Nanobody design against an archaeal TfoX family protein

The target was a TfoX family protein from Archaea, possibly a single domain of it, and the binder was a 121-residue nanobody (VHH). Nothing was tested at the bench: all structures and effects on binding came from computation.

Target sequence: MADVAELKAALVAALSPLDGITWKRMFGCDAVFYNDMIFALVWKEGRLGLKYTEPEDFAERMAHSGSDRWSPGGRTTKHWILIPSSVAESTSQLSGWASIAHATIL

Starting nanobody: QVQLVESGGGLVQAGGSLRLSCAASGFTIDVWRMEWYRQAPGKEREGLALITSDGHGTRYADSVKGRFTISRDNAKNTVYLQMNSLKPEDTAVYYCNVLLLTPLMEHDRYWGQGTQVTVSA

Predicted structure:
Amino acid sequence: MADVAELKAALVAALSPLDGITWKRMFGCDAVFYNDMIFALVWKEGRLGLKYTEPEDFAERMAHSGSDRWSPGGRTTKHWILIPSSVAESTSQLSGWASIAHATIL
Amino acid sequence: QVQLVESGGGLVQAGGSLRLSCAASGFTIDVWRMEWYRQAPGKEREGLALITSDGHGTRYADSVKGRFTISRDNAKNTVYLQMNSLKPEDTAVYYCNVLLLTPLMEHDRYWGQGTQVTVSA
Repeated sequence: MADVAELKAALVAALSPLDGITWKRMFGCDAVFYNDMIFALVWKEGRLGLKYTEPEDFAERMAHSGSDRWSPGGRTTKHWILIPSSVAESTSQLSGWASIAHATIL
Repeated sequence: QVQLVESGGGLVQAGGSLRLSCAASGFTIDVWRMEWYRQAPGKEREGLALITSDGHGTRYADSVKGRFTISRDNAKNTVYLQMNSLKPEDTAVYYCNVLLLTPLMEHDRYWGQGTQVTVSA
């Protein structure tokens, strides 16, 4: 669906109700932090990544059609999911998915 | 190599105060959240306090809120825990830690070796 700029705008909109959000460039990606903990990124291949450190949250989101393990450079990450494009295209669904990732960050 | 070294522990009477220090080496703390934990004999480690990199975001466990204060001095690469109104229940080994971000954008937690605090009745 979207280039990186459109995905970033969607994520900005979905995160707008949350306090304490900061953005940084990390490894060529726009990344989102709360209280110095990363939980979201805009991947250069036109996908959004969300981080879920709780096994149940991770398993539930990985079960959705269109979810992929994030494996940059062929190395699979432990907690990162590239979310379905259908979720990324829906502000309400994206807000829901991002809020759960945000809620596990203290 | 990443290293955290706690100091300032000791024996103190109930109602007293101590100030713990955690000196970091092998990395700079200026962009990382820093945390204090403690572990009493026979118990699991308990999170006590955290402070964000800019020093403005702090959180405390209910058991220490109002008595303990976390602070940081990024120029000295050091984090502190001011402990006031100490109780015998505060007797524990106190640890600082940091969550560093790996190249795979995963956090790894690093611990210090701890400093003993003993509060006598």

The site spanned target strand residues, including Met26, Phe33, Met37, Ile38, Lys51 and Trp80, and loop residues, including Phe27, Asn35, Asp36 and Arg75. Numbering is sequential along each chain, not by an antibody scheme. All mutations were in the nanobody, and each mutant was built on and compared with the baseline, the best design up to that point.

1. Ser53→Asn/Leu104→Gly was strongly disfavored by the calculation. In CDR2, Ser53 had hydrogen-bonded to target Asp36, while Leu104 in CDR3 had rested on target Pro72, Arg75 and Thr77. The mutant could not be placed reliably. Glycine removed a nonpolar surface and asparagine may have fitted the serine's position poorly, but their effects could not be separated.

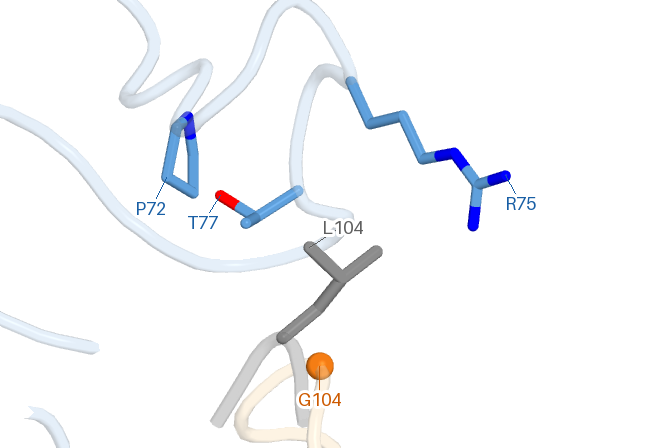
Leu104→Gly beside target Pro72, Arg75 and Thr77, with the old side chain gray, the new residue orange and target residues blue. These views use one predicted model apiece and draw its polar contacts as dashes; a bond that most other predictions lack is treated as absent in the text.

2. For Leu101→Met/Pro103→Asp, predicted binding was weaker. Residue 101 in CDR3 moved from target Phe33 to Met26 and Ile38, and Asp103 traded the proline's contact with target Phe27 for a salt bridge to Arg75. Despite new contacts elsewhere, nanobody Glu106 lost its salt bridge to target Lys51 and Leu104 left Thr77, which may have outweighed the gains.

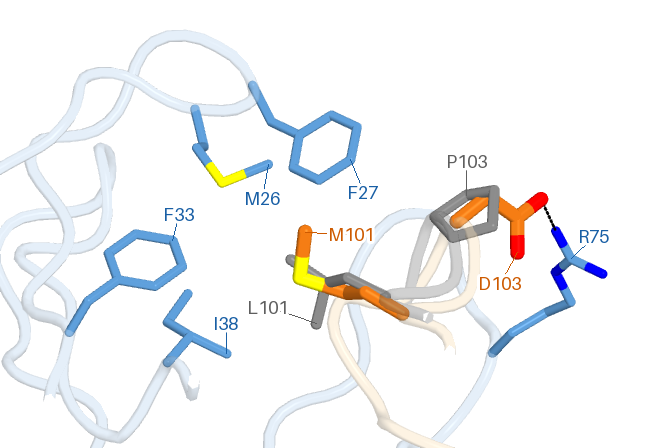
Leu101→Met/Pro103→Asp with target Met26, Phe27, Phe33, Ile38 and Arg75.

3. Leu104→Asp/His107→Ile was predicted to bind far more weakly, with no dependable binding mode. Aspartate put a charge where leucine had made nonpolar contacts, and the nearby target Arg75 evidently did not rescue the mutant. Isoleucine replaced a CDR3 ring that had lain against target Met37 and Ile38. Either could have been responsible.

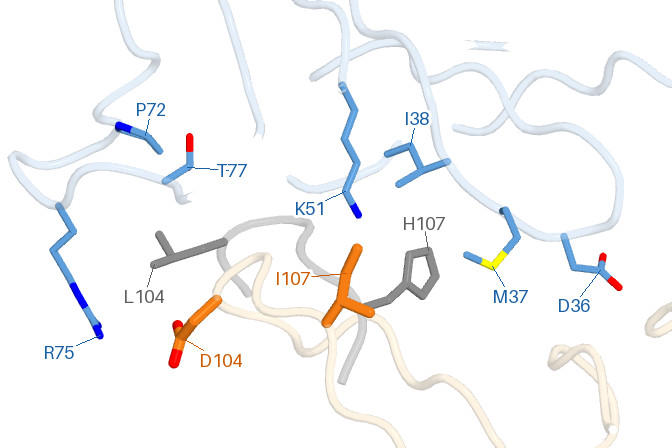
Leu104→Asp/His107→Ile laid onto the baseline pose, with target Met37, Ile38, Pro72, Arg75 and Thr77.

4. Leu99→Val/Leu104→Ile lowered the predicted affinity. Val99 in CDR3 still touched target Met37, and Ile104 kept Arg75 and Thr77 but no longer reached Pro72. Nanobody Leu101 also slipped off target Phe33. Both new side chains branch close to the backbone, so shape may have mattered even with hydrophobicity preserved.

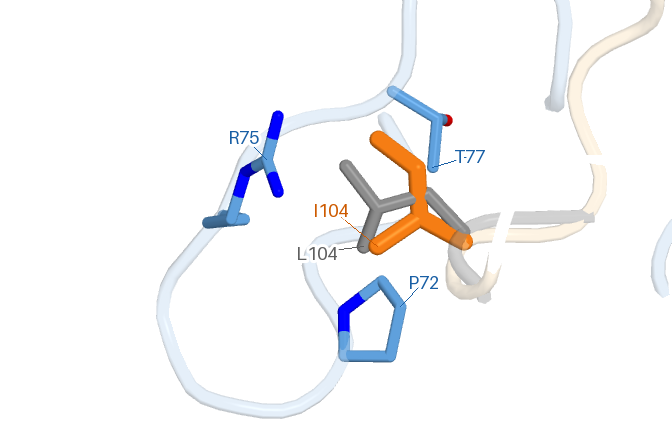
Leu104→Ile with target Pro72, Arg75 and Thr77.

5. Thr52→Asn/Thr102→Tyr was computed to be highly unfavorable, and the modelled complex became uncertain. Thr52 in CDR2 had sat against target Asn35, whereas Thr102 in CDR3 had only grazed Phe27. A bulky tyrosine might have disturbed the loop, but the old contacts did not explain so large an effect.

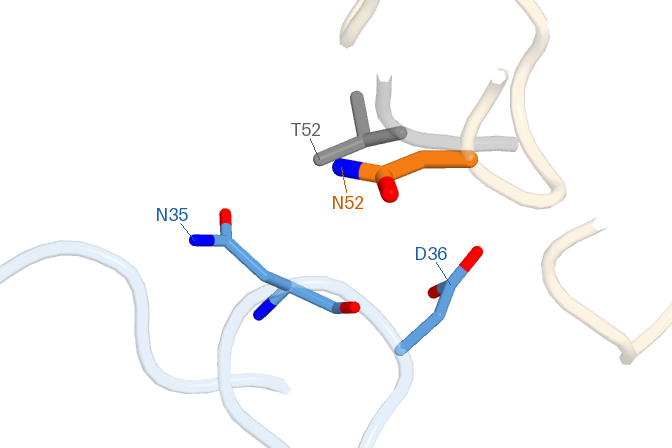
Thr52→Asn with target Asn35 and Asp36.

6. Predicted binding was much weaker for Leu99→Phe/Pro103→Gly, which had no clear position on the target. Leu99 had contacted target Met37, and Pro103 had contacted Phe27. A rigid aromatic ring could have crowded the first spot, while exchanging proline for glycine probably loosened CDR3.

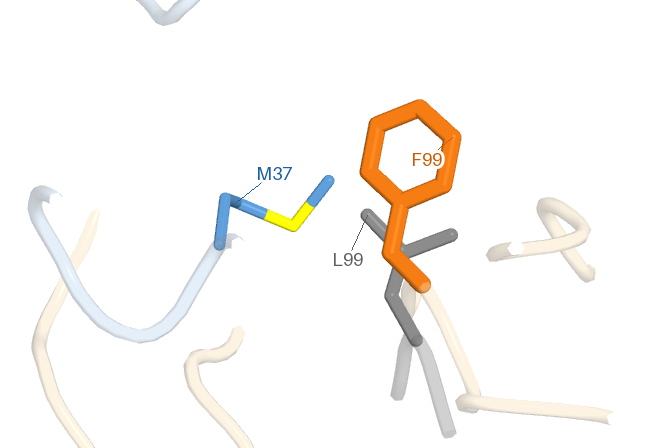
Leu99→Phe next to target Met37.

7. The calculation disfavored Leu104→Gly/His107→Tyr. Tyr107 kept the histidine's contacts with target Met37 and Ile38 and added a hydrogen bond to the Ile38 backbone. Gly104, however, merely brushed target Thr77. The nanobody also lost the contacts of Leu101 with Phe33 and Met105 with Ile38, along with the Glu106 salt bridge. Removing the leucine plausibly cost more than the tyrosine returned.

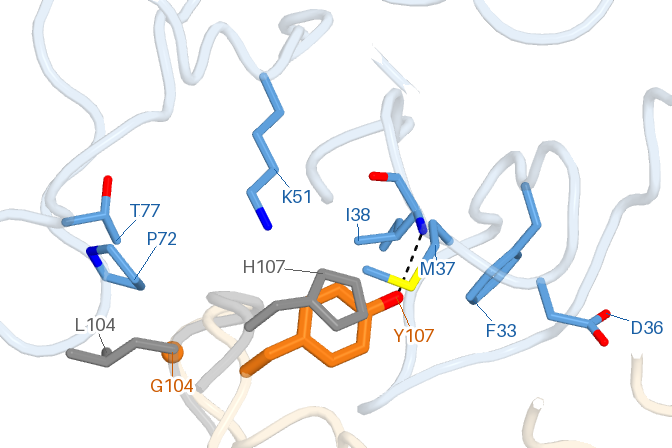
Leu104→Gly/His107→Tyr with target Met37, Ile38, Lys51, Pro72 and Thr77.

8. With Leu50→Tyr/Leu104→Lys, predicted affinity was lower. Leu50 in CDR2 had made no lasting contact, and the tyrosine formed a hydrogen bond to target Asn35. Lys104 lay along target Arg75 and Thr77 but missed Pro72. That loss, or a positive charge beside the arginine, may have offset the new bond.

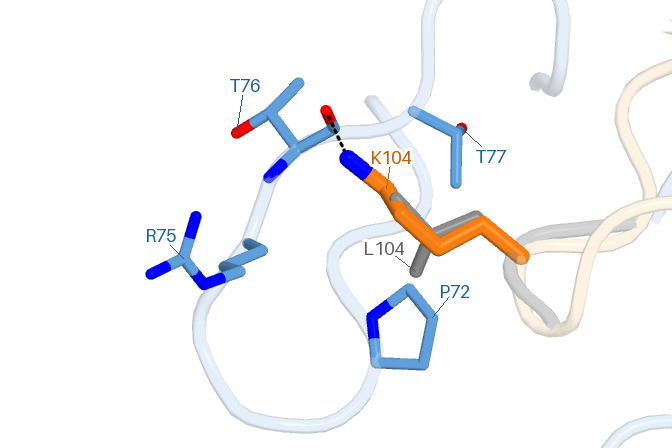
Leu104→Lys with target Pro72, Arg75, Thr76 and Thr77.

9. Leu101→Ile/Leu104→Phe was heavily disfavored by the calculation and yielded no trustworthy complex. The two leucines had covered target Phe33 and the Pro72, Arg75 and Thr77 patch, respectively. Both replacements were nonpolar, which suggested a problem of branching or bulk.

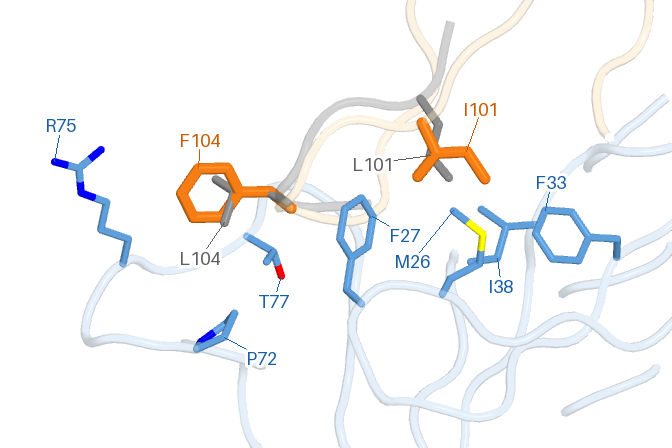
Leu101→Ile/Leu104→Phe with target Phe33, Pro72, Arg75 and Thr77.

10. Thr52→His/Pro103→Glu was predicted to bind more tightly and became the baseline. His52 stayed against target Asn35, and nanobody Arg59 gained a contact with target Leu106. Glu103 retained the proline's contact with target Phe27 while also lying against Arg75 and forming a salt bridge with it. One carbon longer than the aspartate of mutant 2, glutamate may have been better able to serve both residues, though it was not tested alone.

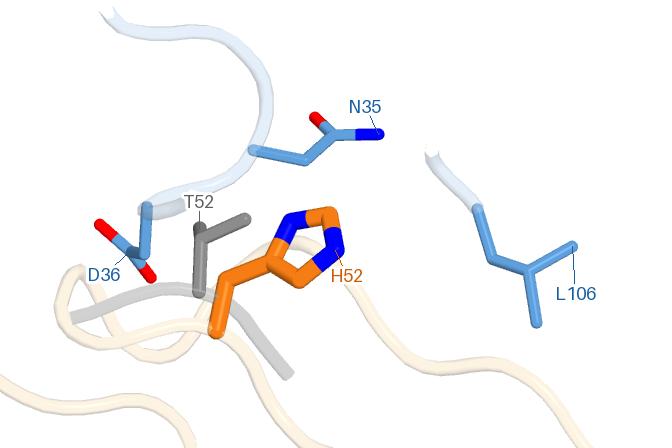
Thr52→His with target Asn35, Asp36 and Leu106.

11. His52→Lys/His107→Asn gave much weaker predicted binding. Lys52 added a hydrogen bond to target Asn35. His107, which in this baseline touched target Met37 and bonded to the Ile38 backbone, gave way to an asparagine that scarcely reached either. The salt bridge from Glu106 to target Lys51 also disappeared, as did Leu101's contact with Met26. A ring at 107 may have helped seat the surrounding loop.

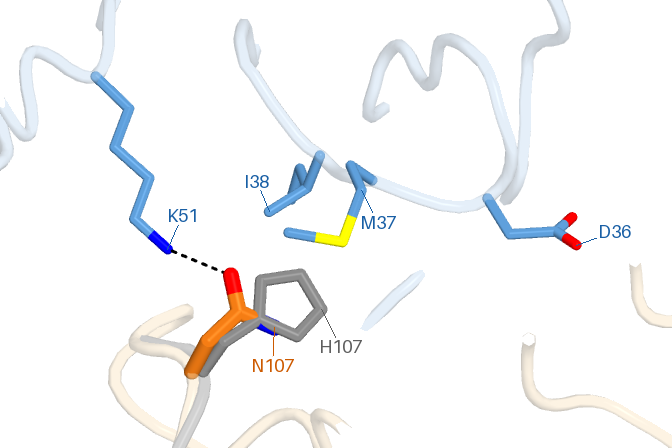
His107→Asn with target Asp36, Met37, Ile38 and Lys51.

12. Predicted affinity was far lower for Ser53→Tyr/Leu101→Met, and its placement was unresolved. Leu101 had by then been nestled among target Met26, Phe33 and Ile38. Since Met101 had still allowed a defined complex in mutant 2, the likelier cause was the large tyrosine replacing a serine bonded closely to target Asp36.

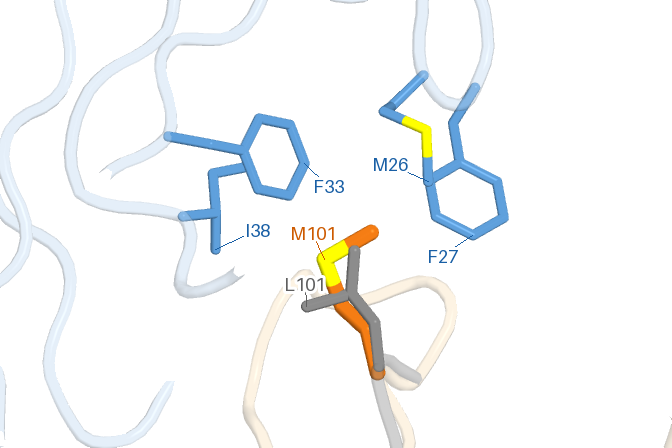
Leu101→Met with target Met26, Phe27, Phe33 and Ile38.

13. Met105→Gly/His107→Tyr was favored by the calculation, and both mutations were carried forward. Met105 in CDR3 had touched target Met26, Phe27, Ile38, Leu41, Trp70 and Trp80. Glycine gave up all that packing, yet kept the backbone hydrogen bond to Trp80 and made another to Lys51. Tyr107 lay on both target Met37 and Ile38 and preserved the bond to the Ile38 backbone. In CDR1, Val31 gained a backbone hydrogen bond to target Lys24, although Leu101 left Phe33 and Glu103 left Phe27. Glycine may have let the loop settle more comfortably, but neither mutation could be credited alone.

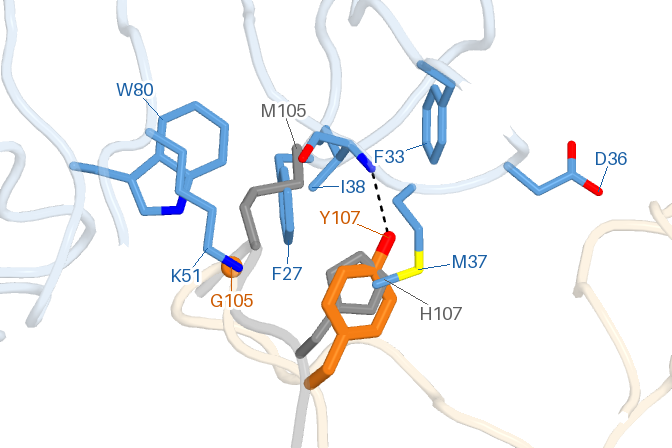
Met105→Gly/His107→Tyr with target Phe27, Met37, Ile38, Lys51 and Trp80.

14. Leu99→Phe/Glu106→Gln was computed to be very unfavorable, leaving no credible arrangement of the two proteins. Glu106 had formed a salt bridge with target Lys51 and hydrogen bonds with His79, including its backbone. Glutamine kept the size but removed the charge. Phe99, replacing the leucine on target Met37, had also appeared in mutant 6 and may have contributed.

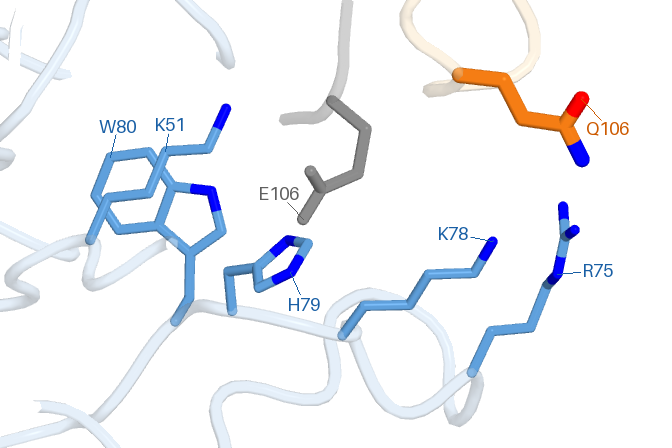
Glu106→Gln laid onto the baseline pose, with target Lys51, Lys78, His79 and Trp80.

15. The Leu101→Phe/Leu104→Ile mutant was predicted to bind much more weakly and could not be positioned with confidence. Leu101 now contacted target Met26, Phe27 and Ile38, and Leu104 contacted Arg75 and Thr77. Ile104 had permitted a defined complex in mutant 4, so crowding by Phe101 was a reasonable suspect, although the baseline had changed since.

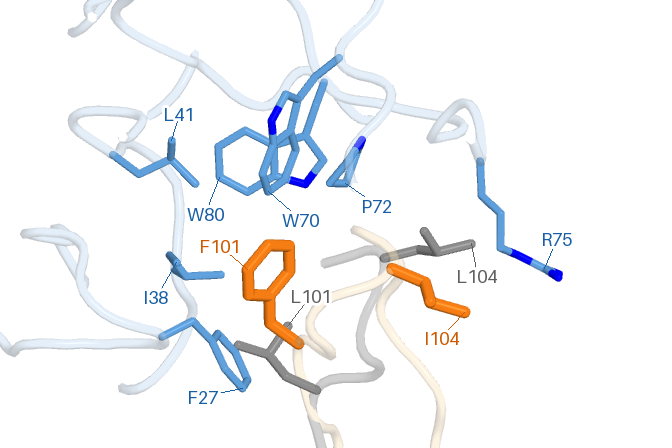
Leu101→Phe/Leu104→Ile with target Phe27, Ile38, Trp70, Arg75 and Trp80.

16. For Leu50→Trp/His52→Thr, predicted binding was stronger, making this the new baseline. Trp50 reached target Asn35, where leucine had had no steady contact. The restored Thr52 touched target Asn35 and Asp36, just as histidine had. The added surface of the indole ring was a plausible source of the gain, perhaps helped by its smaller neighbor.

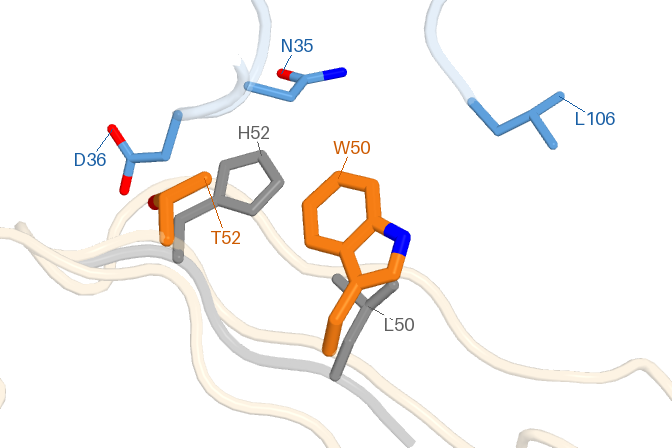
Leu50→Trp/His52→Thr with target Asn35, Asp36 and Leu106.

17. The calculation strongly disfavored Ser53→Arg/Glu106→Thr and found no reliable pose. Arginine could in principle pair with target Asp36, but may have been too long to replace the serine's close hydrogen bonding. Threonine was uncharged and probably too short to reproduce the glutamate's links to target Lys51 and His79.

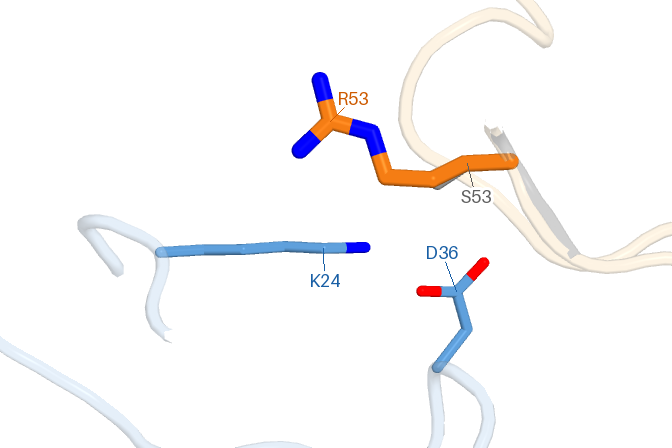
Ser53→Arg laid onto the baseline pose, with target Lys24 and Asp36.

18. Trp50→His/Glu106→Val sharply lowered the predicted affinity, and the binding mode was left in doubt. Histidine offered target Asn35 a smaller ring. Valine's side chain could form neither the salt bridge to target Lys51 nor hydrogen bonds to His79, which was probably the greater loss.

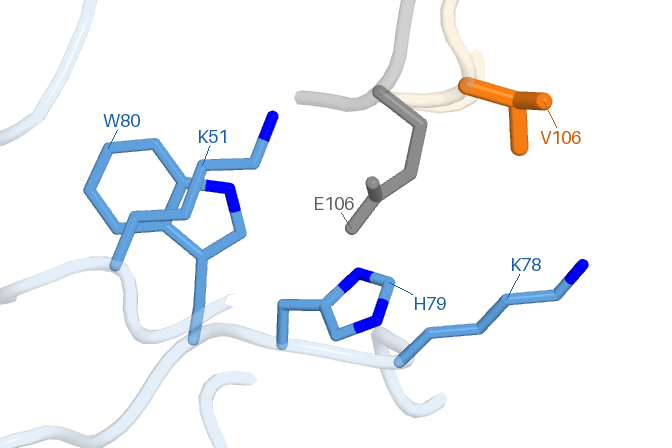
Glu106→Val laid onto the baseline pose, with target Lys51, Lys78, His79 and Trp80.

The best design overall was mutant 16, which differed from the start by Leu50→Trp/Pro103→Glu/Met105→Gly/His107→Tyr. Its interface was modelled with confidence, and its predicted binding was far stronger than that of the starting nanobody.

Final nanobody: QVQLVESGGGLVQAGGSLRLSCAASGFTIDVWRMEWYRQAPGKEREGLAWITSDGHGTRYADSVKGRFTISRDNAKNTVYLQMNSLKPEDTAVYYCNVLLLTELGEYDRYWGQGTQVTVSA

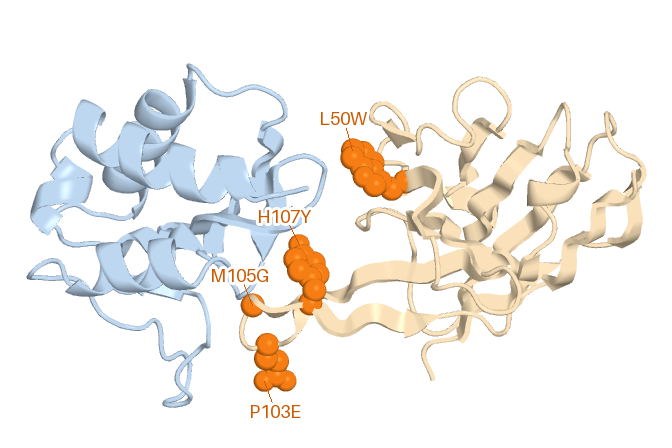
The whole final complex, with the target pale blue, the nanobody pale orange and side chains that differ from the start shown as orange spheres.

Because mutations came in pairs, preferences at single positions remained inferences. In CDR3, the predictions favored an acidic Glu106 facing target Lys51 and His79, Gly105 bonding through its backbone to Lys51 and Trp80, and an aromatic Tyr107 over Met37 and Ile38. They favored leucines at 99 (on target Met37), 101 (on Met26, Phe27 and Ile38) and 104 (on Arg75 and Thr77). Glu103 arrived with a salt bridge to target Arg75, though it was not among the final design's main contacts.

Around target Asn35 and Asp36, the predictions favored a large ring at nanobody position 50, threonine or histidine at 52 and a small hydrogen-bonding serine at 53. CDR1 added support, with Arg33 bonding to the backbone of target Asn35 and Leu106, and the Val31 backbone to Lys24. The changes to avoid, each seen only in mutants disfavored by the calculation, were removing the charge at 106, enlarging Ser53, putting a small polar or aliphatic side chain at 107, and replacing any of those three leucines, even with another nonpolar residue.